Side-chain changes in a minibinder against Nocardiopsis 8-oxo-dGTP diphosphatase

The starting design is a 91-residue minibinder that meets its target, 8-oxo-dGTP diphosphatase from Nocardiopsis, mainly through one helix and a C-terminal loop. None of these binders has been made or assayed; all structures and outcomes are computed.

Target: MQDGDGNGWVSLPDGSRRWGLYGAAGLLLYADDMSGTGHVLLQHRAEWTHMGGLWGIPGGARNRDETPLEAAVREFREEVTGDLSEYTVLGVHEHDLSVWRYDTFLVRMPELVPFHPGNSESLEVRWVSLDEAGGLPLLPAFRSAWPQLLAGLGAPSETSGA

Starting design: MKERVLELTLKGKHEGLKAKLSLKQVSEDSDKFEVTRTISKDGEEETTVTFINLDPDDEDAIDDAFYNLDADLVEELKEKFGLEFAYSPPF

In silico complex, binder last:
């Protein structure tokens, strides 16, 4: 990480901690396969990392001078190899604890672009169907957010009046 | 009885280093949780037992405690063995 990065712990009022001096952010990539079945891109965390062996999304601590989206994209590119040149932001899920926050950006890709681990912190990067995703050993906070994330992936930019 | 467990077995240059973290409710009606940390290097094992209080009906609090306990274990492994672990947000 560069000088002035957000690596560090924030203390909550109850004495617990969260990683990220300026909060954190990540990308939940979504795409349909050729059959129209929706998939999300998930990362299998290396066993030797904090909360290792669980599944989540590419992301991490925000640097002071970044927007949350800039942080999410930077972390994605640091952790994942593949073509992230064409994408559409569908929305953002905000997990705001006042003194600390995590922003998950819901991002549509044009197709199931082949992505691979970009460093040793991930064992695997994989497109997982929406039906399968909920059954993986997910990071607990991501698991708790999953129903809201799913709703955000299905929300159209314009409501038809139904 | 609430419980959270994580095991770590390193490979490559740190082969032979293992660790385990356990957070376990002492009994079904108790708010007392036992924290067990086991660090093993090349067959030599050290176990530490401590206790904390948590609401057993608050799954988020148990998960948050476990997240922080795992961070403490990672920090100890980094300090004792010169490892380069990445810390993570809980997402």
């Amino acid at each position: 990480m560069q000088d002035g990065d957000g690596n560090g712990w924030v203390s909550l009022p109850d004495g617990s901690r969260r990683w990220g001096l300026y909060g954190a952010a990540g990308l939940l990539l979504y795409a349909d396969d050729m059959s129209g079945t929706g998939h999300v891109l998930l990362q299998h965390r290396a066993e030797w990392t904090h909360m290792g062996g669980l599944w989540g999304i590419p992301g991490g601590a925000r640097n002071r001078d970044e927007t949350p989206l800039e942080a999410a994209v930077r972390e994605f590119r640091e952790e994942v190899t593949g073509d992230l040149s064409e994408y559409t932001v569908l929305g953002v899920h905000e997990h705001d604890l006042s003194v600390w926050r995590y922003d998950t950006f819901l991002v549509r890709m044009p197709e199931l672009v082949p992505f691979h681990p970009g460093n040793s912190e991930s064992l695997e990067v994989r497109w997982v169907s929406l039906d399968e995703a909920g059954g993986l050993p997910l990071l607990p906070a991501f698991r708790s957010a999953w129903p809201q994330l799913l709703a955000g992936l299905g929300a159209p930019s314009e409501t038809s009046g139904a | 009885m609430k419980e959270r467990v994580l095991e770590l077995t390193l490979k490559g240059k740190h082969e032979g280093l293992k660790a385990k973290l356990s957070l376990k409710q002492v009994s079904e009606d108790s708010d007392k949780f036992e924290v067990t940390r086991t660090i093993s290097k090349d067959g030599e094992e050290e176990t530490t037992v401590t206790f904390i209080n948590l609401d057993p009906d608050d799954e988020d609090a148990i998960d948050d405690a476990f997240y922080n306990l795992d961070a403490d274990l990672v920090e100890e492994l980094k300090e004792k063995f010169g490892l380069e672990f990445a810390y993570s947000p809980p997402f």

The helix lays Y67 against target W9, R18, H50 and M51, while its D63, D64 and D72 pair with target R143, R18 and R17. The loop sets P89, P90 and F91 among target aromatics, including W100, Y102 and F142. Each candidate is compared with the parent, the best design so far.

Candidate 1 is Y67L/N68Y/F91Y. Besides its packing, Y67 hydrogen-bonds to the target W19 backbone; N68 bonds to target R17, and F91 rests against target H95, Y102, A141 and F142. The candidate is expected to be a far weaker binder. No reliable pose emerges, so loss of the Y67 ring and hydroxyl is only one possible cause.

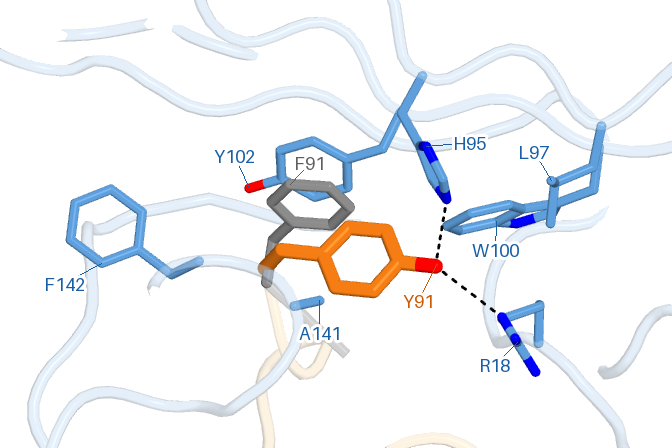
F91Y near target H95, Y102 and F142, with the old side chain gray, the new one orange and target residues blue. The close-ups each come from a single predicted structure, whose polar contacts are dashed; the text follows the consensus of the predictions, so the two can differ.

Candidate 2 is N68W/D70W/P90M. N68 contacts target S16 and R17, D70 bonds to the target M51 backbone, and P90 lies against target R18 and W100. It underperforms badly in silico and cannot be placed with confidence. Bulky indoles may suit these short polar contacts poorly, and methionine may loosen the loop.

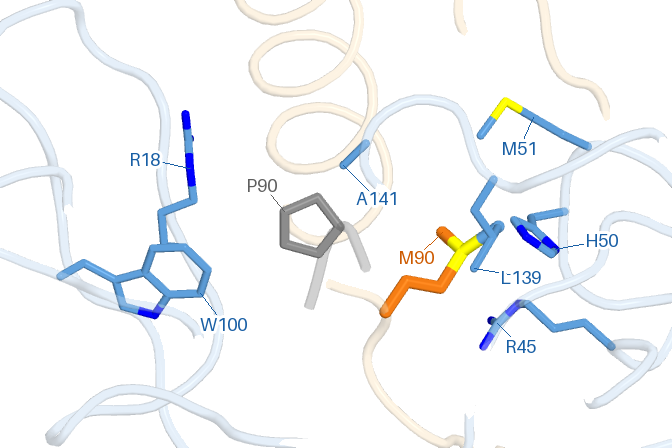
P90M with target R18, W100 and A141.

Candidate 3, Y67H/Y87W/F91Y, exchanges rings at Y67, at F91 and at Y87, which leans on target W9, W19 and H50. It is expected to bind much more weakly. Its pose is uncertain, but the result suggests that aromatic character alone is insufficient at one or more of these sites.

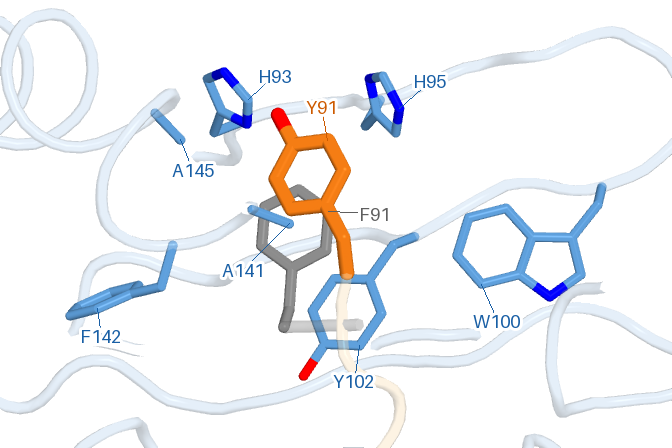
F91Y among target H95, Y102, A141 and F142.

Candidate 4 is N68W/D72T/P89I. N68 and D72 both engage target R17, while P89 fits against target A24, G60, W100 and Y102. It underperforms in silico, with no dependable pose. Losing the salt bridge or proline's rigidity could contribute.

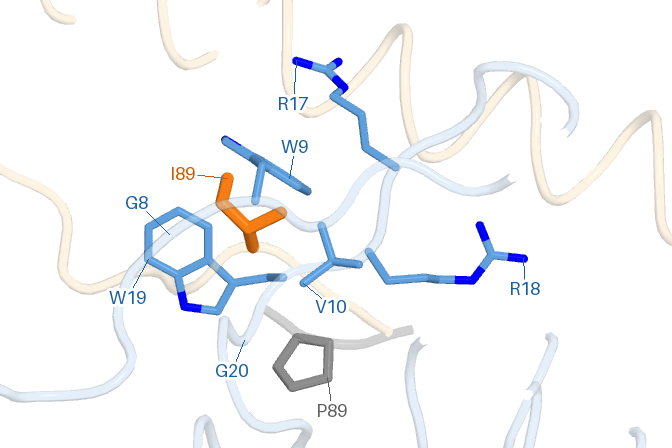
P89I, with the variant laid onto the parent's pose, shown with target W9, R17, R18 and W19.

Candidate 5 is V74L, at a helix position touching target H50. It is expected to be a stronger binder and becomes the parent. L74 keeps the same partner. Leucine may fit the imidazole better with its longer reach, and it generally favors a helix more than beta-branched valine does.

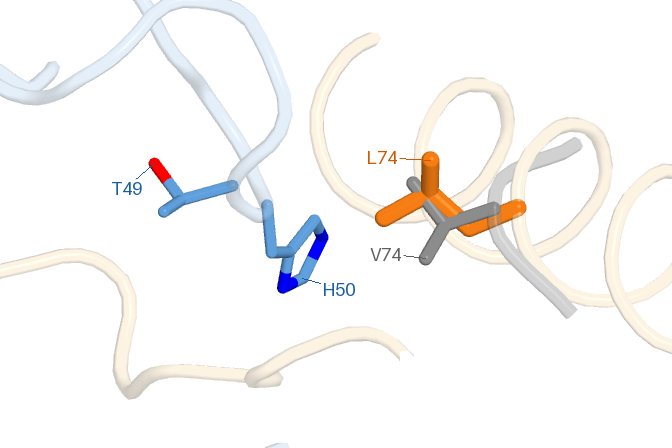
V74L beside target T49 and H50.

Candidate 6 is T9Y/D70T/F91W. T9 grazes target E47, D70 lies against target H50 and M51, and F91 occupies the site lined by target Y102 and F142. In silico it falls far below the parent, and its placement is unresolved. Threonine may miss aspartate's hydrogen bond, or tryptophan may overfill the terminal site.

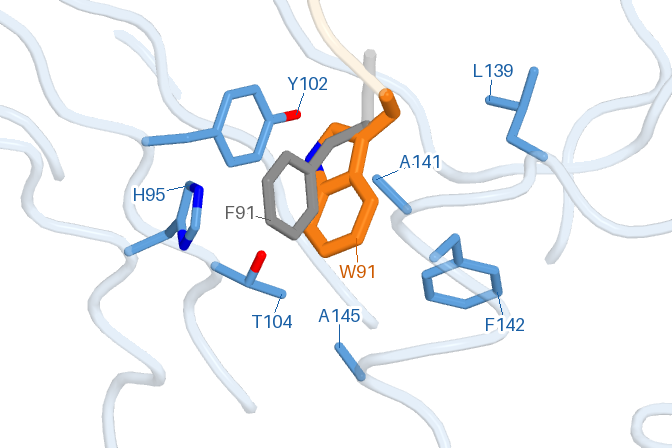
F91W with target H95, Y102 and F142.

Candidate 7 is R4K/S40E/K78E. R4 sits near the like-charged target R143; S40 and K78 have no lasting target contact. It outperforms in silico, and all three changes carry forward. K4 remains near target R143. Elsewhere, E75 gains a salt bridge to target R17 and P89 reaches target W19, while N68 loses some hydrogen bonding to target R17. A more negative binder may suit this arginine-rich surface, though contacts at the changed sites do not explain the gain.

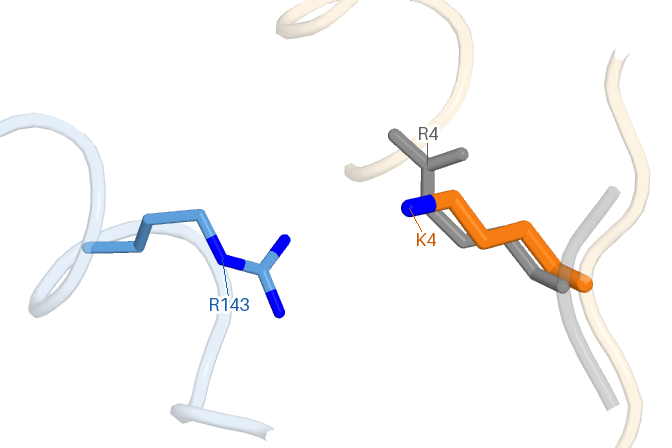
R4K near target R143.

Candidate 8 is L74Y/E75Y/F91N. L74 touches target H50, E75 bonds to target W9 and R17, and F91 fills its aromatic site. The result is expected to be a weaker binder. Y74 adds hydrogen bonds to the target W48 and T49 backbone, but Y75 gives up the salt bridge and N91 loses target H95 and F142. Those losses probably outweigh the additions.

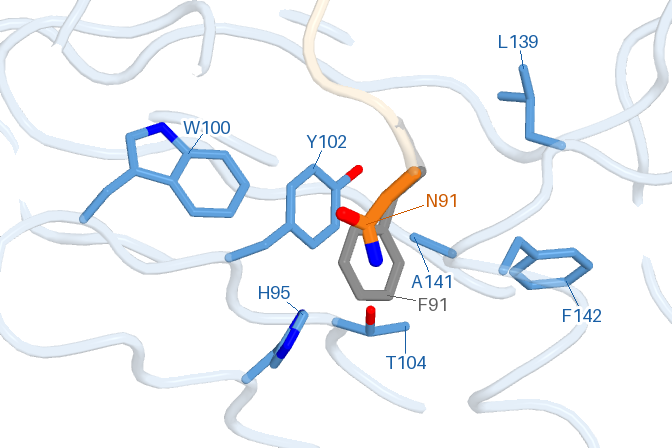
F91N with target H95, Y102, A141 and F142.

Candidate 9 is D60Y/A86I/P89V. D60 bonds to target S144, A86 pairs backbone to backbone with target H50, and P89's partners include target W100. It underperforms by a wide margin in silico. Y60 switches to target R18 and H95, I86 adds packing against target Q2, W48 and E121, and V89 loses target W100. The extra packing may not compensate for a less rigid loop and a lost negative charge.

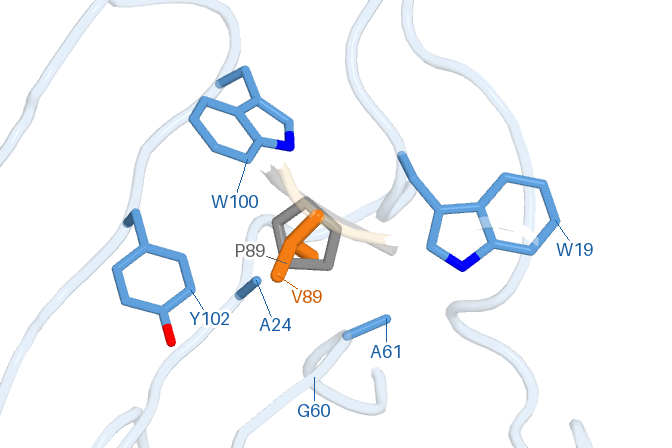
P89V among target W19, A24, G60, W100 and Y102.

Candidate 10 is L10P/A19K/A71G. L10 rests on target W48, A19 makes no persistent contact, and A71 touches target W9 and H50. Expected to be a stronger binder, it becomes the parent. P10 meets target E47, and the G71 backbone bonds to target H50. L8 gains target E47 and G52, and K13 gains target W48, although Y67 loses target M51 and P89 loses target W19. Proline may reshape its loop while glycine lets the helix approach more closely; their effects cannot be separated.

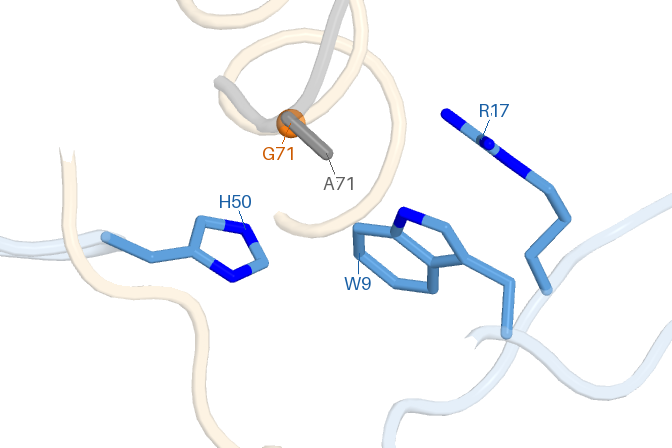
A71G beside target W9, R17 and H50.

Candidate 11 is Y87T/P89Y/P90I. Y87 contacts target W9, W19 and H50, both prolines touch target W100, and P90 now shares a backbone hydrogen bond with target A141. Far weaker binding is predicted, and no trustworthy pose is found. The loop plausibly loses both its shape and its aromatic packing.

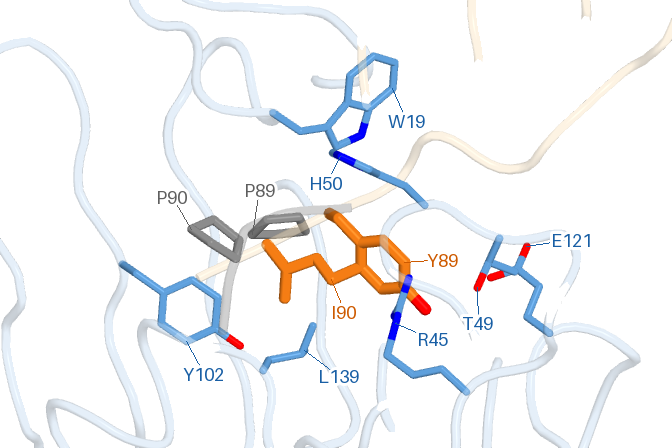
P90I and P89Y, with the variant laid onto the parent's pose, near target W19, R45, H50 and Y102.

Candidate 12 is T9I/G71I/S88G. The T9 and G71 backbones bond to target E47 and H50, respectively, and S88 bonds to target R45 and H50. It underperforms heavily in silico. I9 loses steady contact, G88 only brushes the target, and I71 presses against target W9, R17 and H50, while Y67 loses target W9. Bulk at position 71 may displace its neighbors, compounding the lost hydrogen bonds.

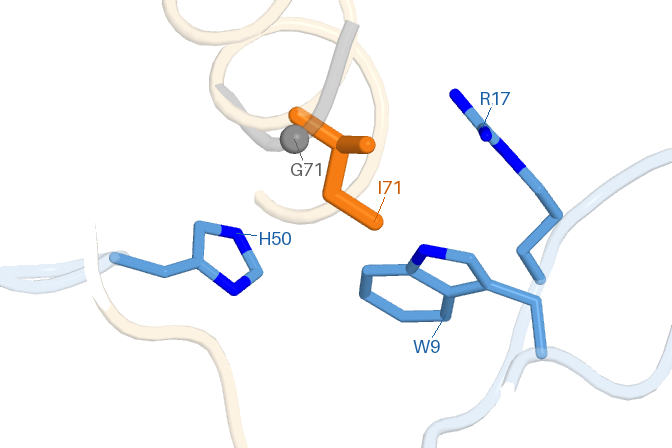
G71I with target W9, R17 and H50.

Candidate 13 is T9I/L74M/A86S. T9 bonds to target E47, L74 touches target H50, and A86 lies against target W48 and T49 while bonding to the target H50 backbone. This one is expected to be a weaker binder. I9 again disengages, M74 adds target T49, and S86 trades alanine's contacts for a hydrogen bond to target E121. F85 also loses target W48, suggesting a looser hold on that target loop.

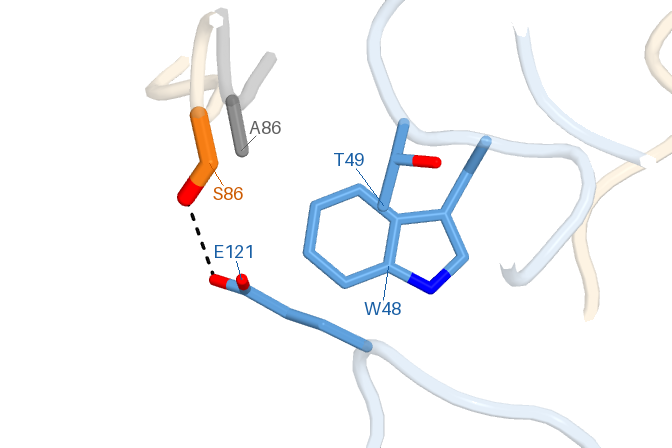
A86S near target W48, T49 and E121.

Candidate 14 is K13F/L74I/Y87T. K13 rests on target W48, L74 on target H50, and Y87 on target W9, W19 and H50. It greatly underperforms in silico and lacks a reliable pose. Removing the Y87 ring or restoring beta-branching at position 74 may be responsible.

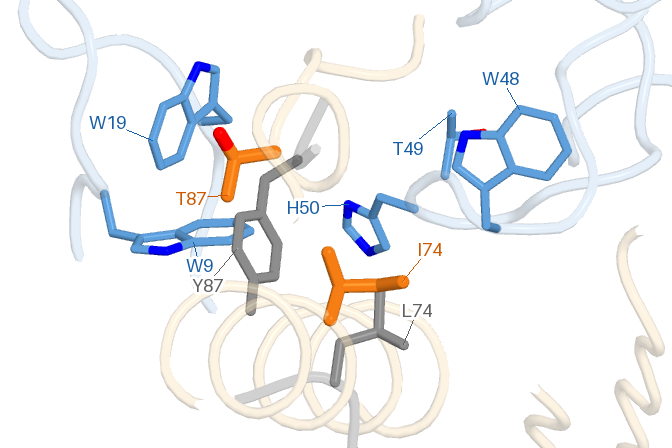
Y87T and L74I with target W9, W19, W48 and H50.

Candidate 15 is L8R/N68H/F91Y. L8 touches target E47 and G52, N68 bonds to the target R17 backbone, and F91 sits in its aromatic site. It is expected to be a much weaker binder. R8 bonds to the target E47 backbone, and Y91 keeps the packing while adding hydrogen bonds to target H95 and I57. However, H68 loses target R17, and Y67 loses target R18 and its bond to target W19. Disturbance along the helix may cost more than the new bonds return.

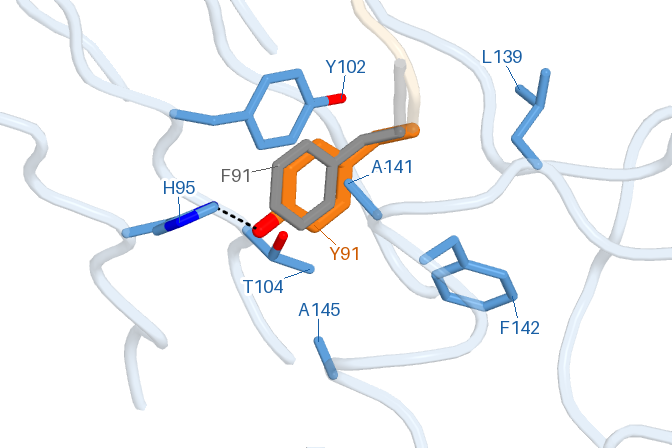
F91Y surrounded by target H95, Y102, A141 and F142.

The best design overall is candidate 10, which carries R4K/L10P/A19K/S40E/A71G/V74L/K78E and is expected to be a far stronger binder than the start, with a confidently modelled interface.

Final design: MKEKVLELTPKGKHEGLKKKLSLKQVSEDSDKFEVTRTIEKDGEEETTVTFINLDPDDEDAIDDAFYNLDGDLLEELEEKFGLEFAYSPPF

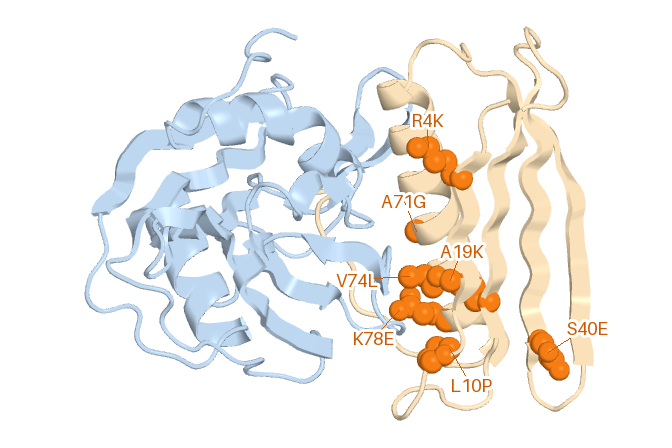
The final complex, with the target pale blue, the binder pale orange and side chains that differ from the start as orange spheres.

The predictions favor a binder that surrounds target H50 and engages the nearby tryptophans. That means tyrosine at binder positions 67 and 87, leucine at 74 and a very small residue at 71, with N68, D70, S88 and the A86 backbone supplying hydrogen bonds. Acidic residues at 63, 64, 72 and 75 complement the target's arginines. The binder's tail is favored as P89, P90 and F91, rigid and nonpolar against target W100, Y102 and F142, while binder L8, P10 and K13 cover target E47 and W48.

The predictions disfavor designs that replace the tail prolines, alter the rings at 67, 87 or 91, add bulk at 68 or 71, or remove interface carboxylates, even when new contacts appear. Only V74L is tested alone, so the other preferences are inferred from grouped changes and modelled contacts.